# Shaping a minibinder for a CheW-like domain

A methionine on a helix stands out in a target site made mostly of strands and loops. The target is a CheW-like domain-containing protein from Entotheonella, possibly just one domain of it, and the design is a 74-residue minibinder.

Target sequence: MLLLPQRDVRTLESVLDIHTGHPPARGVGWLSYDHQEWPVYGMDAALNPVSDVPASQRICTLLILAEGYFGLLCSDITTVQGSAVEFRPLPPAMAKPNTPLSALALFRDRVGLVSTTMALAAHFHVNVATLTIT

Starting design: NNEKYVALDIKNLLAFGVIHDLREEGFEVLGSEVENLSKGKDEIPKSQTPLITVYYKKPGSSKIRTKTVYLIVQ

Predicted starting complex, target first:
């Protein structure tokens, strides 16, 4: 499980709505939202970007940046109250120099990994170019 | 902490560092299992709750090896 602040999520979309013909670098395709195309990314268990939508991942989570959005693929999504989470340092095996992960999260009988939208944007090299519209 | 979170299921993400290191060492990663924190708690001390078991081997070997990522609990 990957934990992100809920306020970072704009909406959930179906992977069936992703345009995969000319994917962005490190991404799987594009999603039309609010009259614009936004890049969509997925990753494997080693955090490596994938080039195709994995068969098990049916949900595209649209994440908020200061100047736009990007999508992140997953197979399921749930909500967790922060008061119900115990945060722990990453184990040494997970604390790689370029990791987008910041902590472990213990909640209910599950374990998750904590990240942020900005750390994921850096991980995928998402273009955060300034809007030119006046 | 009063903030709400979303938890995204990205299969086997918890083992990412172990899988990466094994592949860098030239091992073939066969798969992994995620353990429920409540599973086997009578058999596992609370200070060492297993998270994921990764199954791997050397190329050309039939010997399957395991590595488990543990959560260190104070």
């Amino acid at each position: 499980m990957l934990l992100l602040p809920q306020r970072d999520v704009r909406t959930l979309e179906s992977v069936l709505d992703i345009h995969t013909g000319h994917p962005p670098a490190r991404g799987v395709g594009w999603l039309s939202y609010d009259h614009q195309e936004w890049p969509v990314y997925g990753m494997d268990a080693a955090l490596n970007p994938v080039s195709d939508v994995p068969a098990s991942q049916r949900i595209c989570t649209l994440l908020i940046l200061a100047e736009g959005y990007f999508g992140l693929l997953c197979s399921d999504i749930t909500t967790v109250q922060g008061s119900a989470v115990e945060f722990r340092p990453l184990p040494p095996a997970m604390a790689k120099p370029n990791t987008p992960l910041s902590a472990l999260a213990l909640f209910r009988d599950r374990v998750g990994l904590v990240s942020t939208t900005m750390a994921l944007a850096a991980h995928f090299h998402v273009n955060v170019a300034t809007l030119t519209i006046t | 902490n009063n903030e709400k979170y979303v938890a995204l299921d990205i299969k086997n993400l918890l083992a990412f560092g172990v899988i990466h290191d094994l592949r860098e060492e030239g091992f073939e990663v066969l798969g992994s299992e995620v353990e429920n924190l409540s599973k086997g708690k009578d058999e596992i001390p609370k200070s060492q709750t297993p998270l994921i078991t990764v199954y791997y081997k050397k190329p050309g070997s039939s010997k399957i090896r395991t590595k488990t990522v543990y959560l260190i609990v104070q």

Every structure and effect here comes from computed predictions, not from measurement. Each variant applies its swaps to the running best, initially the starting design, and is compared with it.

## Variant 1

Q: What does F16M/L30V/T53S/Y70L do?

A: The predicted effect is neutral. The swaps remove aromatic rings from the binder's helix and fourth strand and trim two other strand residues. Neither this variant nor the starting design has a reliable placement on the target, so contacts cannot be compared.

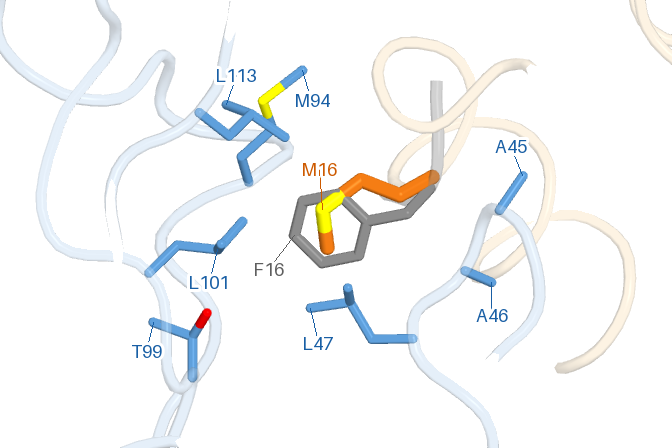
F16M near target A45, A46, L47, M94, L101 and L113, with the old side chain gray, the new one orange and target residues blue. Here and below, any dashes link polar atoms that lie close in one sampled model; the text goes by what most predictions agree on, which may be fewer bonds.

## Variant 2

Q: How does A7V/D21Y/L37N fare?

A: Its predicted effect is negligible. The first strand and helix become more hydrophobic and a loop more polar, but the binder's position stays uncertain.

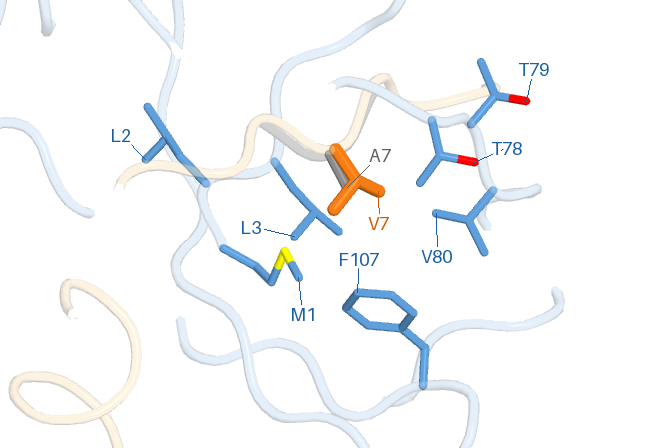
A7V with target L2, L3, T78, V80 and F107.

## Variant 3

Q: What comes of E3L/L37V?

A: The prediction is essentially unchanged. One binder loop loses an acid and another gets a smaller side chain, with no clear binding mode emerging.

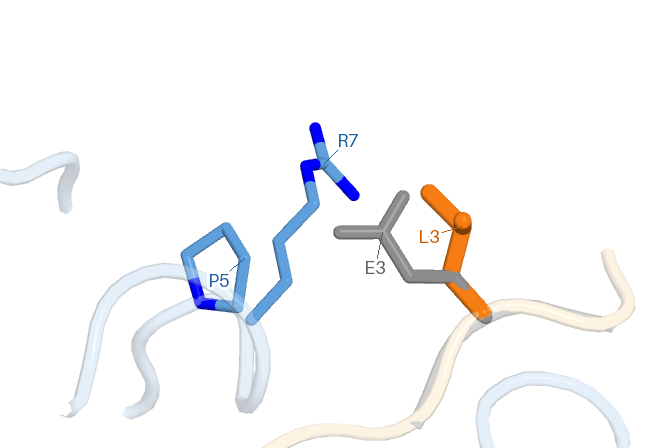
E3L beside target P5 and R7.

## Variant 4

Q: What happens with Y5Q/F16L/G17Y?

A: The predicted effect is negative. Rings disappear from the first strand and the helix, while a helical glycine becomes bulky. There are no dependable contacts to explain the decline.

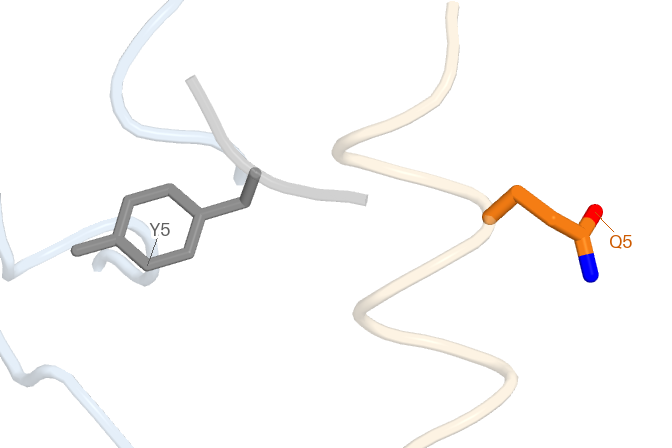
Y5Q, with the old binder overlaid on the new pose and no target residue close enough to draw.

## Variant 5

Q: How does V6A/A7H/L51W compare?

A: It has a negative predicted effect. The first strand loses hydrophobic character and the third gains a large ring, but the docking is too uncertain to say which matters.

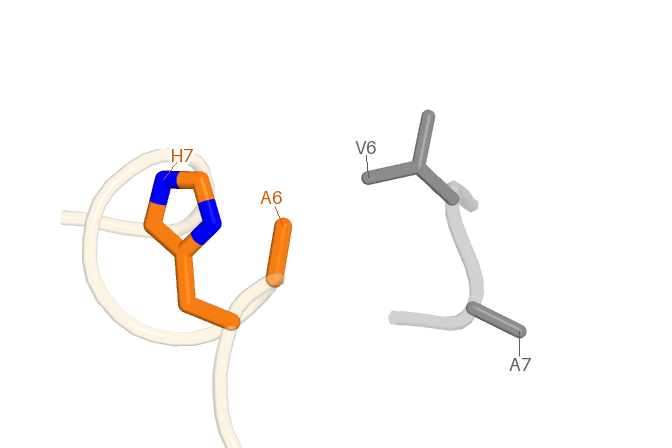
V6A/A7H, with the old binder superposed on the new pose and no target residue nearby.

## Variant 6

Q: What about V6P/G17P/H20E/I44D?

A: Together they are predicted to have a negative effect. Proline lacks a backbone NH and may disturb both the first strand and the helix, though no trustworthy contacts support that inference.

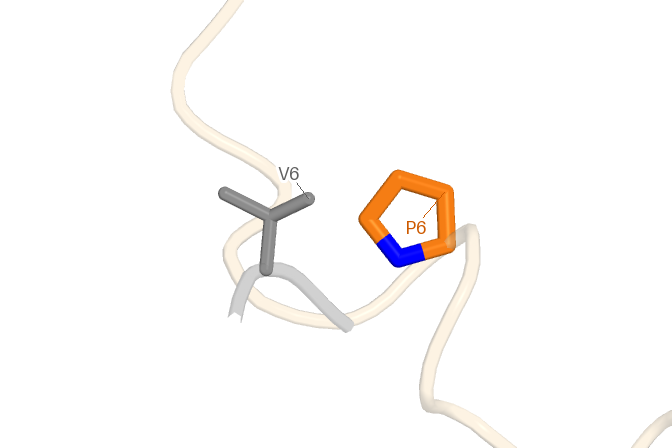
V6P, with the old binder laid over the new pose and no target residue in range.

## Variant 7

Q: What follows from A7F/L8K/S38H?

A: The effect is negative in the prediction. Bulk and charge enter the first strand, and histidine enters a loop. With the binder's placement unresolved, the cause remains open.

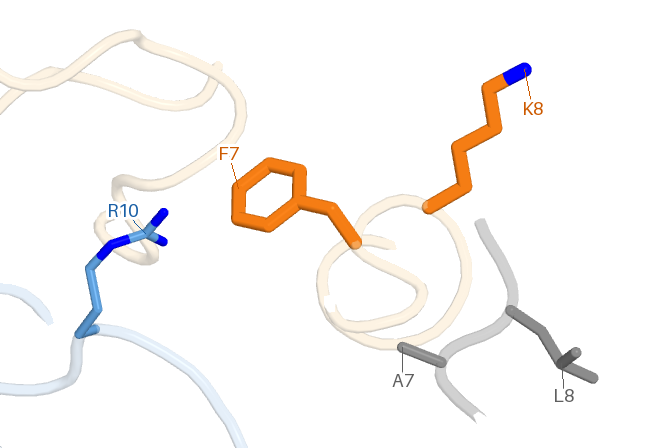
A7F/L8K near target R10, with the old binder overlaid on the new pose.

## Variant 8

Q: Where does N1Q/E3H/L8E/N12T lead?

A: It gives a negative predicted effect, and the starting design remains the running best. Alongside the loop swaps, a first-strand leucine turns acidic. Charge may suit binder position 8 poorly, but neither this variant nor the previous one isolates it or docks convincingly.

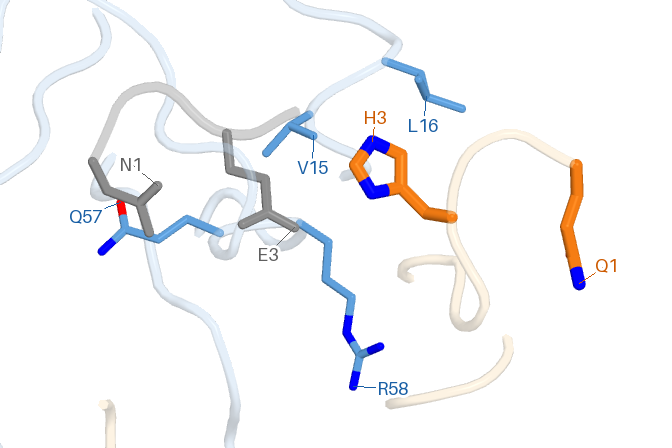
N1Q/E3H with target V15, L16, Q57 and R58, the old binder superposed on the new pose.

## Variant 9

Q: What does G17A/H20N do in the helix?

A: The predicted effect is positive, and both swaps carry forward. The binder now takes a well-defined position, with its A17 resting against target M94 and its N20 hydrogen-bonding to the backbone of target A46.

Alanine favors a helix more than glycine does, and its methyl group suits the nonpolar methionine. Asparagine offers an amide that can pair with exposed backbone. Either could help, but their shares cannot be separated.

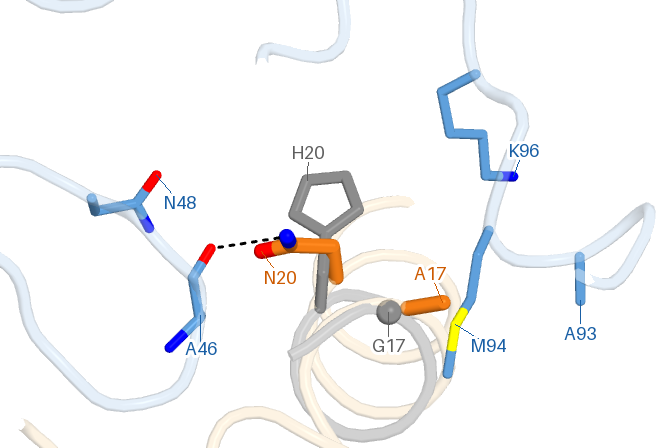
G17A/H20N with target A46, N48, A93, M94 and K96.

## Variant 10

Q: How does the running best respond to E25Q/S38T/I44P?

A: The predicted effect is negative. None of the original residues, in the helix and loops, touches the target consistently, yet the variant loses its defined placement. Direct contacts do not explain this, and a change in loop shape is only a possibility.

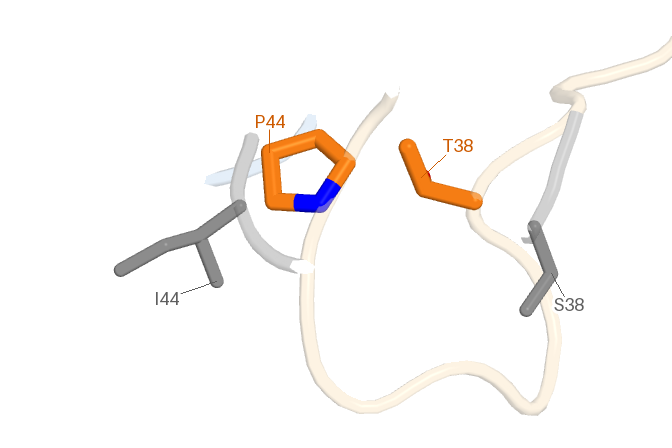
S38T/I44P, with the variant overlaid on the earlier design's pose and no target residue nearby.

## Variant 11

Q: What is the result of D9K/D42E/Y70L?

A: The predicted effect is neutral, so the swaps are not kept. Like D9, binder K9 in the first strand forms backbone hydrogen bonds with target S75 and D76 and lies against D76. It also reaches target M1. The pairing runs through the backbone, which may be why a reversed charge is tolerated. Binder positions 42 and 70 have no lasting contact before or after.

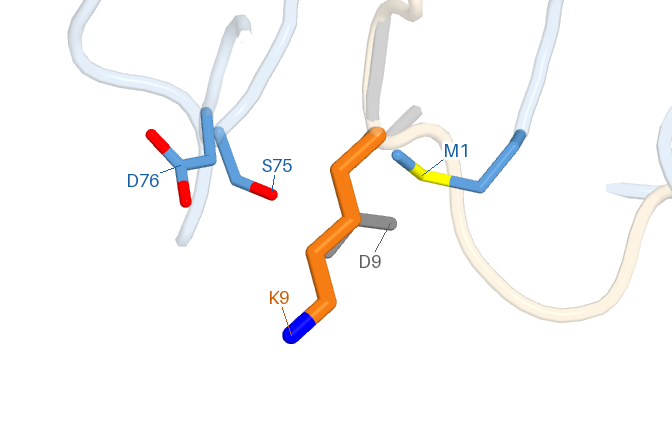
D9K with target M1, S75 and D76.

## Variant 12

Q: How does K4P/R23E/E25Q/I44P turn out?

A: With a positive predicted effect, it becomes the running best. In the first strand, binder P4 keeps the lysine's backbone hydrogen bond and packing with target Q6, but loses its contact with target Q81. Proline can still accept a hydrogen bond, and its rigidity may steady the start of the strand.

R23E removes a glancing contact between the helix and target D44, A46 and N48, while binder positions 25 and 44 still make no regular contact. Elsewhere, binder N1 leaves target G82, binder L71 leaves target P91, and binder N20 loses its hydrogen bond to target A46. These losses do not explain the gain. E25Q and I44P also appear in variant 10, so a group's outcome is no verdict on each member.

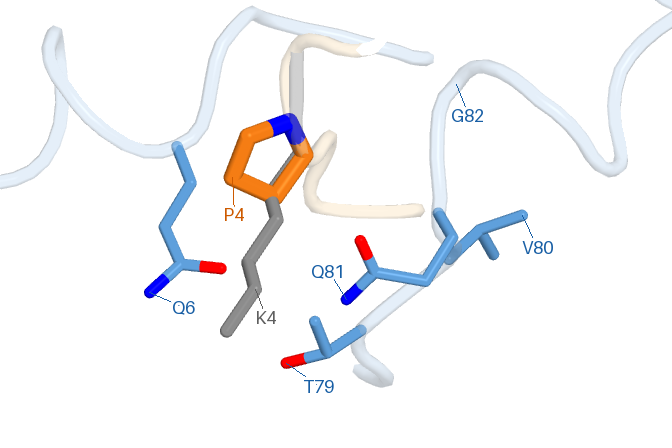
K4P with target Q6, T79, V80, Q81 and G82.

## Variant 13

Q: What happens with P4A/A17I/Q74R?

A: The predicted effect is strongly negative. In the running best, binder P4 pairs with target Q6, binder A17 meets target M94, and the binder's terminal Q74 grazes target R88. The variant has no reliable placement. Branched isoleucine may crowd the methionine, and losing proline may loosen the strand, but neither swap is tested alone.

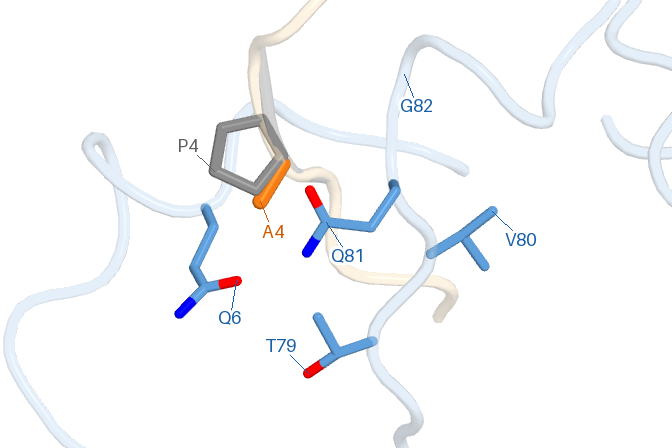
P4A with target Q6, T79, V80, Q81 and G82.

## Variant 14

Q: What does G40T/P50V/T68R bring?

A: It brings a large positive predicted effect, and all three swaps carry forward. In the third strand, binder V50 sits against target V111 just as proline does. Binder T40, in a loop, newly brushes target R108 and D109, while binder position 68 has no consistent contact either way.

The clearer changes lie elsewhere: binder N36 gains a hydrogen bond to the backbone of target D109, and binder P44 settles against target A84 and E86. Valine suits strands better than proline, and threonine is less flexible than glycine, so the swaps may organize this region into a better fit. The credit belongs to the set.

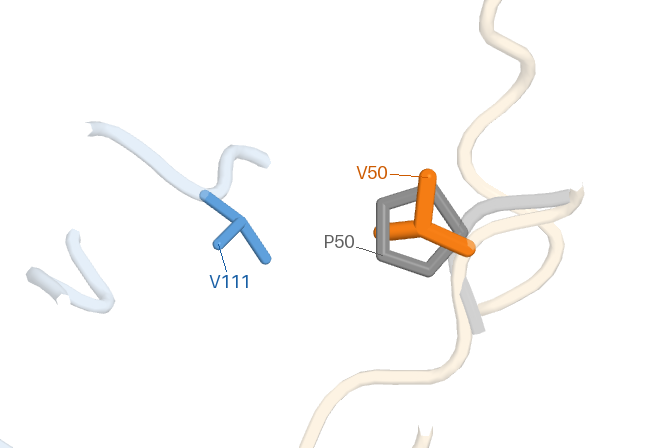
P50V beside target V111.

## Variant 15

Q: How does P4V/F16M/N20I fare?

A: Its predicted effect is negative. Binder F16 nestles among target A46, L47, M94, L101 and L113 and shares a backbone hydrogen bond with target A45. M16 loses that bond and the L113 contact. Binder V4 preserves the interactions with target Q6, and binder I20 presses more closely on target A46 than asparagine does.

Binder A17 also shifts from target M94 to A93, and binder I19 loses target A45. New contacts from binder N1 to target G82 and binder P44 to target V85 apparently do not compensate. A flat ring may seat the helix better than flexible methionine. F16M is also part of the neutral variant 1, but there it has no established fit to disturb.

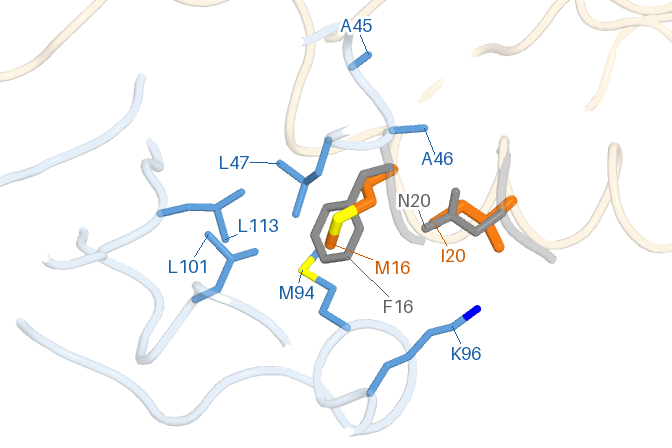
F16M/N20I with target A45, A46, L47, M94, L101 and L113.

## Variant 16

Q: What comes of N1K/L14W/F16V?

A: A strongly negative effect is predicted. Before the swaps, binder N1 shares a backbone hydrogen bond with target S83, binder L14 lies against target V111 and L113, and binder F16 fills its hydrophobic patch. Afterward, no dependable placement remains. Tryptophan may be too large and valine too short for this face of the helix, though the swaps are not tested separately.

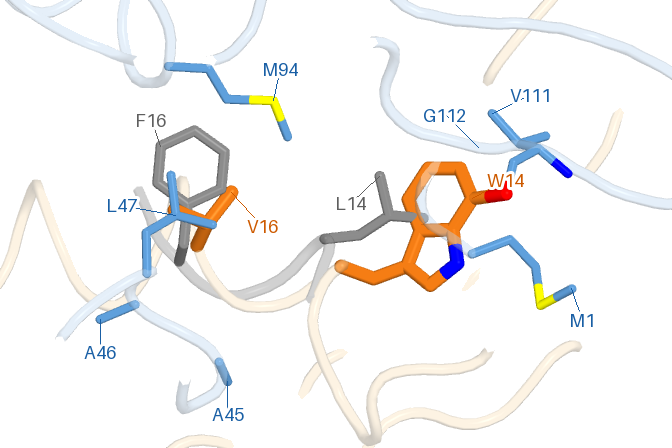
L14W/F16V with target M1, A45, A46, L47, M94 and V111.

## The resulting design

Variant 14 is the overall best, with a strongly positive predicted effect relative to the start. It combines G17A/H20N, K4P/R23E/E25Q/I44P and G40T/P50V/T68R.

Final sequence: NNEPYVALDIKNLLAFAVINDLEEQGFEVLGSEVENLSKTKDEPPKSQTVLITVYYKKPGSSKIRTKRVYLIVQ

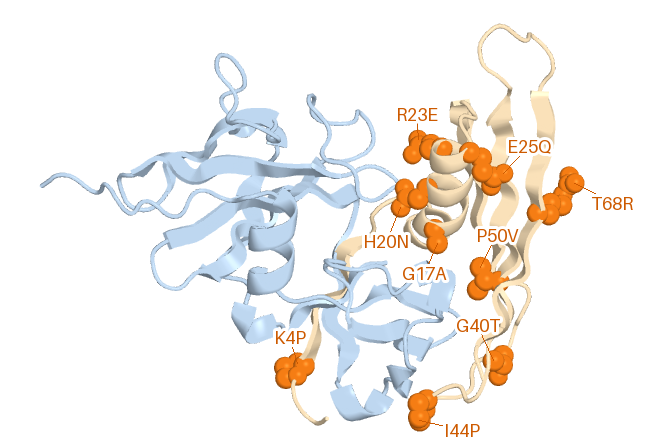
The final complex, with the target pale blue, the binder pale orange and side chains that differ from the start as orange spheres.

## What this target wants

The predictions favor a first strand that pairs its backbone with target L2, L4 and Q6 on one side and S75, D76, T78 and V80 on the other. Binder Y5, V6, A7 and L8 supply aromatic and aliphatic packing, while position 4 accommodates proline and position 9 either charge. In the final model, binder E3 and E24 form salt bridges with target R7 and K96, respectively.

On the helix, they favor leucines at binder positions 13 and 14, phenylalanine at 16 for the patch around target L47 and L113, and a small alanine at 17 against target M94. They also favor a strand-forming hydrophobic residue at binder position 50, beside target V111.

With the caution that every swap comes in a group, the predictions argue against proline at binder position 6 or 17, charge at 8, tryptophan at 14, losing the ring at 16 and bulk at 17.